Target, the Co2+/Mg2+ efflux protein ApaG from a Planctomycetota bacterium: MQERRPQTGHSDVVTEGIRVRVGAQYLPDQSDPDAGRFCFVYRVVISNEGDRWAQLCSRHWIIRDADNEVEEVHGAGVVGFQPALNPGESFDYVSGCPLRTSWGTMEGWFEMVREDGSRFRARIGRFFLAPTTAPISSVQP

Starting antibody Fv, each chain numbered sequentially: VH: EVQLLESGGGLVQPGGSLRLSCAASGLTFSDHEFTWVRQAPGKGLEWVSGIRINASFIYYADSVKGRFTISRDNSKNTLYLQMNSLRAEDTAVYYCAKGNFGNFFFDYWGQGTLVTVSS VL: DIQMTQSPSSLSASVGDRVTITCRSSQGIYLLVAWYQQKPEKAPQSLIYAASNLQSGVPSRFSGSGSGTDFTLTISNLQPEDFATYYCQQALVWFATFGGGTKVEIK

Folding the sequences together gives this model.
């Protein structure tokens, strides 16, 4: 059963035993709104709450700004890792996302593989990139 | 193998214009973001401009805003930098570099093309 | 902007030495630092990304460490081909900022 999403604009979704928690934080000192530059960081925590091994192979991001401009990003791994997770293990990372508007959303999936070579998409629930007081340190296992 | 090849550099007078090109091969060009980084003679690396997978997401260093325009043509696997109103301080080797699937690490670099701005 | 302060600006060392280059960011950048090697008259090449990950083909004598604001590049068992300038780069935001460089000279 999926846990209730916090009011912070974060996401928390479980797919086939893989739990993905994500949230974003605005970086005012690195942004220049007059130039259309809005910088965010996001923290991802990926946890294997199932009973079988899984490895992250690739990521797919759908990034949407307030004007409905969409960017899709596909890539191997996450920040140079393809974490392999036994039951009970987790992996976390932080990365940046620039926007042309003061807010937007991110969502997508991780392509996961099981020991037998079968694949599935661990869903990344939609989360908000917005000026907020909630720090990304609150995204916890 | 991924290869990036810059061209279009040369000698130009102050106030002039040049258009740099970066031809890419060994990758699916439309899947990647790209950037221009320059290096003045004997100096360090300076980021100039970047373009995301969605070509409407473009950014410039303050030193070049309003004078330089980055663009991409996915059908030709080519990145461009249009440089207008050139100044002596724009003299540098200009490199194109590939981002790593939305990360801001530059995993492949071209060999560079020299731009010299002098009277 | 995030400033990257690199030290030393130059160093001389002998083949076989262990050398350490440091980089400090003006704010926390988590693990989001990269290191590049530039040999004379050549383009930069990626060495390390995300603080400690070696790029494919980079010899294991190179290593990176650090998080937050303080980062290190270490070359163990320095070789003649390691004569180059090394740059750190913040990767927290995509308008990259590079350190001033460290020139490594072999005695």

Nothing here was measured; every structure and outcome is a computed prediction.

Step 1. VH Ser56 grazes target Glu69 and Arg100, while VL Tyr30 rests against target Val94 and Ile136. Up, down, or flat: binding after VH Ser56→Gly / VL Tyr30→Glu?

Prediction: Down. The starting design remains the running best. VH Gly56 makes a backbone hydrogen bond to target Arg100, but VL Glu30 keeps only target Val94, and VH Ile53 loses its backbone bond to target Glu71. A carboxylate may suit the nonpolar patch less than a ring does.

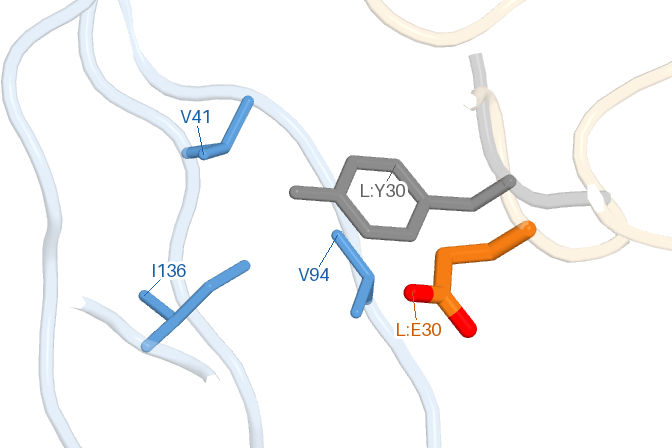
VL Tyr30→Glu beside target Val94 and Ile136, with the old side chain gray, the new one orange and target residues blue. Here and below, any dashes link polar atoms that lie close in one sampled model; the discussion ignores those that don't recur across predictions.

Step 2. VL Leu32 brushes target Val94 and Ser95, and VL Trp94 lies against target Pro98. How does VL Leu32→Met / VL Trp94→Glu fare compared with the running best?

Prediction: It fares far worse and is dropped. Both new residues keep the same neighbors, but contacts elsewhere with target Gln30, Arg37 and Arg100 disappear. Aromatic rings stack well on proline, so glutamate is plausibly a poor substitute.

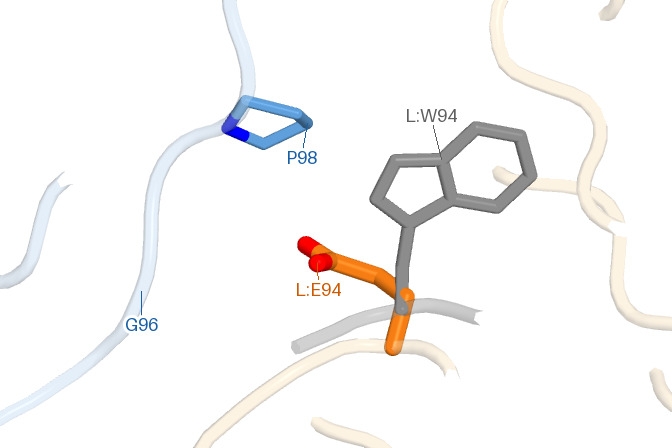
VL Trp94→Glu beside target Gly96 and Pro98.

Step 3. VL Val93 touches target Gln30 and Cys39, and VL Phe95 touches target Gln30 and Arg37. Which direction does binding move with VL Val93→Ile / VL Phe95→Trp, both in CDR-L3?

Prediction: Upward, and both swaps are kept. VL Ile93 retains valine's partners, while VL Trp95 meets target Arg37, Cys39 and Pro98. The larger side chains may fill this surface better, though their contributions cannot be separated.

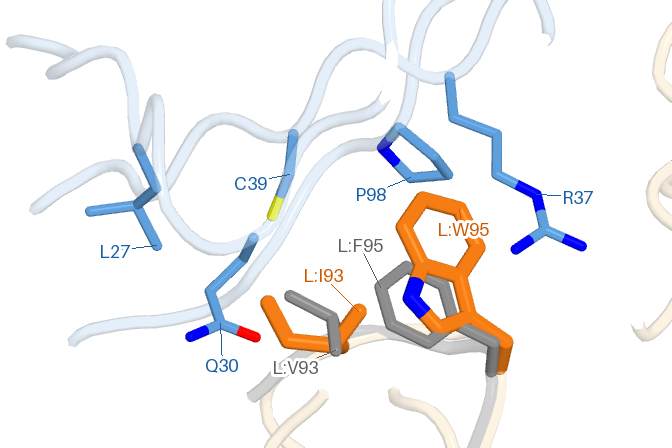
VL Val93→Ile / VL Phe95→Trp beside target Gln30, Arg37, Cys39 and Pro98.

Step 4. VH Asn54 hydrogen-bonds to the target's Val70 backbone and touches its Glu71; VH Gly102, in CDR-H3, skims target Arg59 and Val73. Does VH Asn54→Thr / VH Gly102→Glu help, hurt, or make no difference?

Prediction: It helps, and both swaps carry forward. VH Thr54 makes a backbone hydrogen bond to target Glu71. VH Glu102 forms a salt bridge with target Arg59, hydrogen bonds to target Tyr42, Trp61 and Tyr93, and a backbone bond to target Ser95. A positive charge among hydrogen-bond donors suits a carboxylate, which probably explains much of the gain.

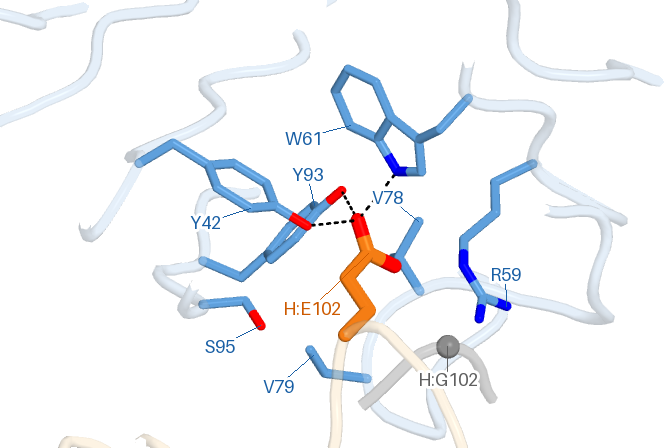
VH Gly102→Glu beside target Tyr42, Arg59, Trp61 and Tyr93.

Step 5. VL Tyr30 now leans on target Val94, and VL Asn53 lightly touches target Val79, Gly80 and Phe81. Up, down, or flat: binding after VL Tyr30→Trp / VL Asn53→Thr?

Prediction: Flat, so the running best stands. VL Trp30 adds target Ile136, while VL Thr53 only grazes target Gly80. Small gains and losses may cancel.

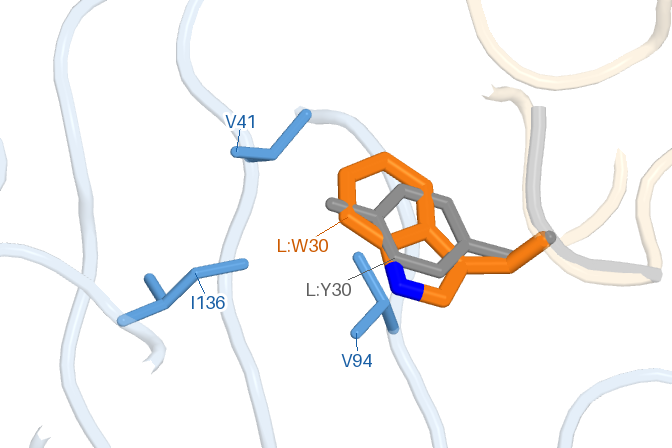
VL Tyr30→Trp beside target Val41, Val94 and Ile136.

Step 6. VH Thr54 holds target Glu71, and VH Glu102 bonds into the pocket around target Arg59. How does VH Thr54→Arg / VH Glu102→Thr compare with the running best?

Prediction: It fares worse and is set aside. VH Arg54 gains a salt bridge to target Asp65 and a bond to the target's Glu69 backbone, but VH Thr102 touches only target Val73. Losing the glutamate's network likely outweighs those additions.

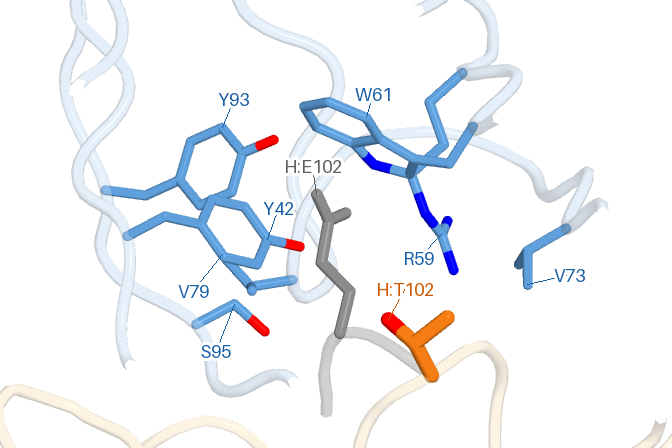
VH Glu102→Thr beside target Tyr42, Arg59, Trp61 and Val73.

Step 7. VH Phe101 nestles among target Tyr42, Trp61, Ile63, Val73, Cys97 and Met106; VL Leu32 contacts target Val79 and Ser95. Which way does binding move with VH Phe101→Leu / VL Leu32→Ile?

Prediction: Sharply downward, and neither swap is kept. VH Leu101 retains only target Val73, and VL Ile32 makes just glancing contacts. Leucine seems too small for this hydrophobic pocket, although the VL swap may also cost something.

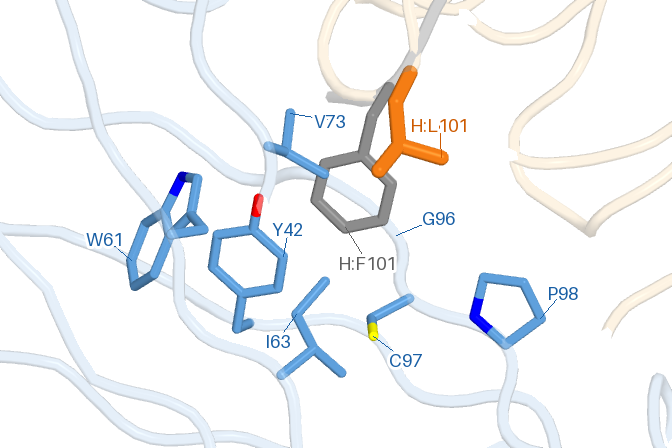
VH Phe101→Leu beside target Tyr42, Trp61, Ile63 and Val73.

Step 8. VH Phe57, in CDR-H2, covers target Pro98, Leu99 and Arg100, while VH Glu102 pairs with target Arg59. Is VH Phe57→Asn / VH Glu102→Ile helpful, harmful, or neutral?

Prediction: Very harmful, so the running best holds. VH Asn57 keeps only target Arg100. VH Ile102 touches target Tyr42 and Trp61, but its side chain can form neither hydrogen bonds nor a salt bridge. Both losses probably matter.

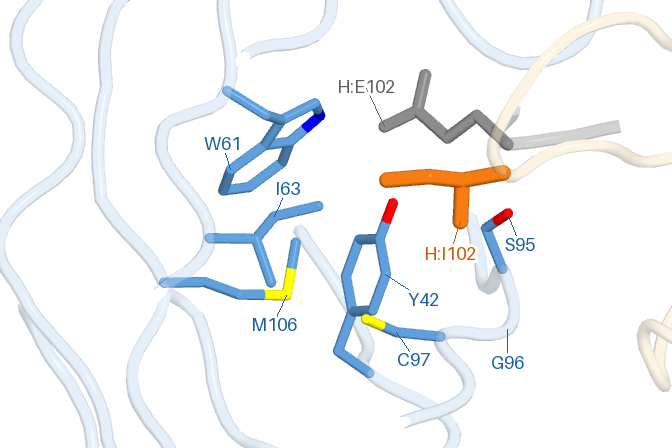
VH Glu102→Ile beside target Tyr42, Trp61 and Ser95.

Step 9. VH Phe104 sits on target Gly96 and Pro98, and framework residue VL Tyr49 on target Gly80. Up, down, or flat: binding after VH Phe104→Leu / VL Tyr49→Arg?

Prediction: Down, and both swaps are discarded. VH Leu104 has no lasting contact with the target, and VL Arg49 scarcely reaches target Gly80. Flat rings may cover the exposed backbone at these glycines better.

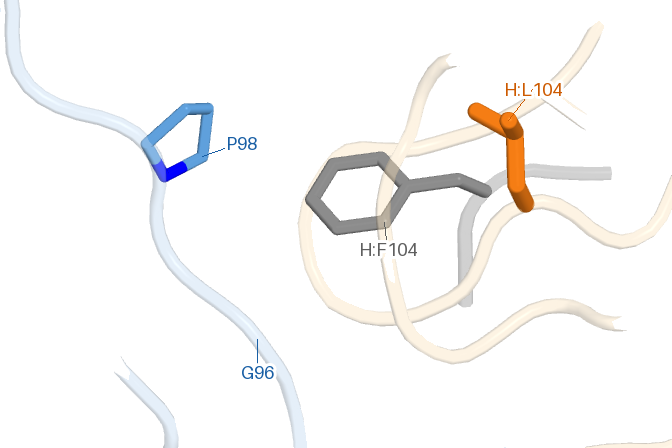
VH Phe104→Leu beside target Gly96 and Pro98.

Step 10. VH Thr54 bonds to target Glu71, and VL Leu92 contacts target Val41 and Ser95. How does VH Thr54→Asn / VL Leu92→Thr fare against the running best?

Prediction: It fares far worse and is dropped. The variant cannot be placed reliably on the target, so contacts offer no explanation. Earlier designs accommodated VH Asn54, which tentatively points to the loss of nonpolar VL Leu92.

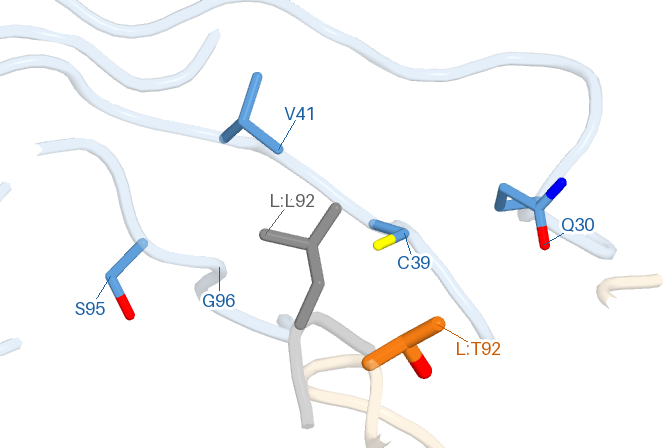
VL Leu92→Thr, laid onto the earlier design's pose, beside target Val41 and Ser95.

Step 11. VH Phe57 spans target Pro98 to Arg100, and VH Glu102 bonds to target Tyr42, Arg59, Trp61 and Tyr93. Which direction does binding move with VH Phe57→Asn / VH Glu102→Leu?

Prediction: Downward, leaving the running best unchanged. VH Asn57 again keeps only target Arg100, and VH Leu102 meets target Tyr42 and Trp61 without polar bonds. The milder drop than in step 8 suggests that leucine fits here less poorly than isoleucine.

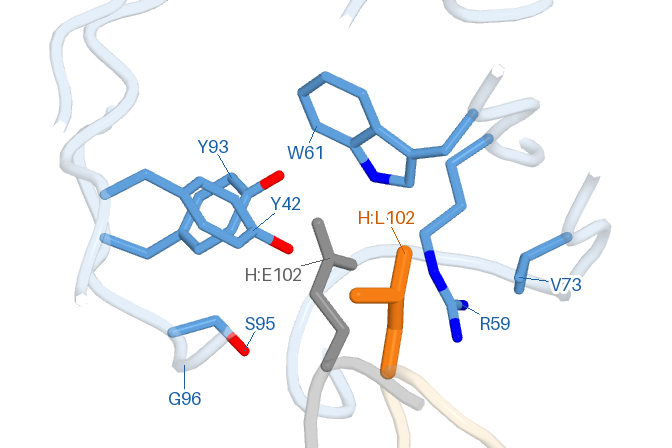
VH Glu102→Leu beside target Tyr42, Arg59 and Trp61.

Step 12. VH Ile53 brushes target Glu71, Glu72 and Val73, while VH Glu102 offsets the charge of target Arg59. Does VH Ile53→Leu / VH Glu102→Gln help, hurt, or do neither?

Prediction: It hurts and is not kept. VH Leu53 gains a backbone bond to target Glu71, but VH Gln102 only grazes the pocket. Glutamine is nearly glutamate's shape, so the charge itself appears to matter.

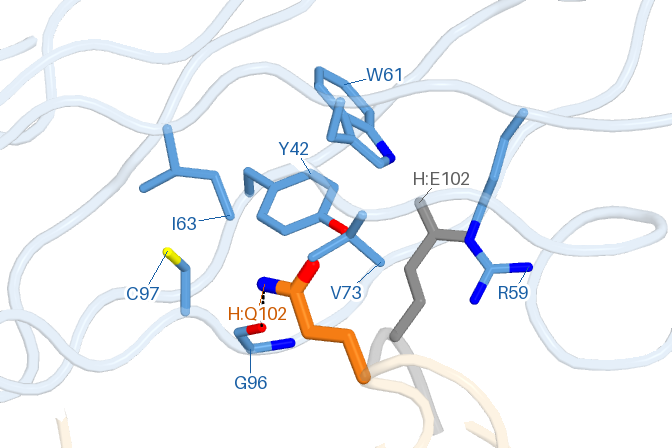
VH Glu102→Gln beside target Tyr42, Arg59 and Trp61.

Step 13. Besides its side-chain network, VH Glu102 makes a backbone bond to target Ser95; VL Trp95 now rests on target Arg37. Up, down, or flat: binding after VH Glu102→Pro / VL Trp95→Phe?

Prediction: Down, so the running best stays. VH Pro102 touches only target Tyr42, and VL Phe95 makes faint contacts. Proline lacks both a carboxylate and a backbone NH, which likely contributes, as may the smaller VL ring.

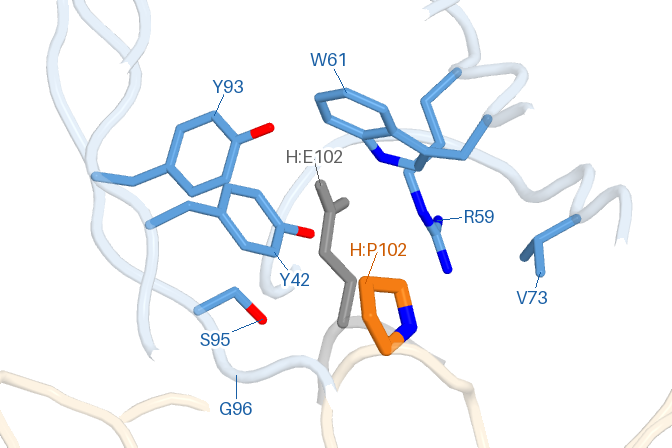
VH Glu102→Pro beside target Tyr42, Arg59 and Ser95.

Step 14. VH Phe104 lies over target Gly96 and Pro98, and VL Ala50, in CDR-L2, hardly reaches target Val79 and Phe81. How does VH Phe104→Trp / VL Ala50→Tyr compare with the running best?

Prediction: It fares better, and both swaps are kept. VH Trp104 preserves the packing and hydrogen-bonds to the target's Ser95 and Gly96 backbone. VL Tyr50 presses against target Val79 and Phe81 and bonds to the target's Val94 backbone. Either may help by combining a broad ring with a hydrogen-bond donor.

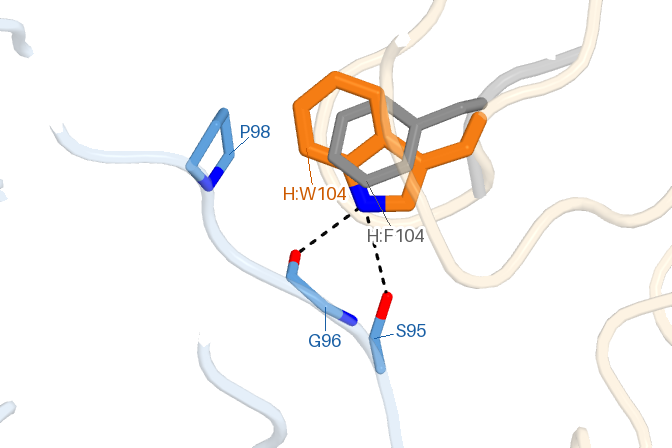
VH Phe104→Trp beside target Ser95, Gly96 and Pro98.

The overall best design carries the swaps from steps 3, 4 and 14. It is predicted to bind far better than the start, with a confidently modelled interface.

Final design: VH: EVQLLESGGGLVQPGGSLRLSCAASGLTFSDHEFTWVRQAPGKGLEWVSGIRITASFIYYADSVKGRFTISRDNSKNTLYLQMNSLRAEDTAVYYCAKGNFENWFFDYWGQGTLVTVSS VL: DIQMTQSPSSLSASVGDRVTITCRSSQGIYLLVAWYQQKPEKAPQSLIYYASNLQSGVPSRFSGSGSGTDFTLTISNLQPEDFATYYCQQALIWWATFGGGTKVEIK

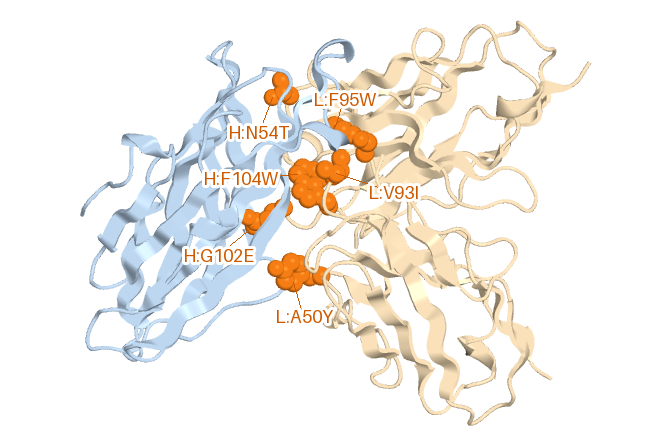
The whole final complex, with the target pale blue, the binder pale orange and side chains that differ from the start as orange spheres.

Against this target, the predictions favor a CDR-H3 with phenylalanine at VH 101 for the hydrophobic pocket, glutamate at VH 102 for target Arg59 and its neighboring donors, and tryptophan at VH 104 over target Gly96 and Pro98. Around that core, they favor aromatics at VH 57 and VL 30, 49, 50, 94 and 95, and nonpolar side chains at VL 92 and 93, with VH Arg52 and Thr54 engaging target Glu71.

They disfavor uncharged replacements for VH Glu102, trading contact rings for smaller or charged side chains, and possibly a polar residue at VL 92. Because every step pairs two swaps, each single-position preference is an inference, best supported at VH 102.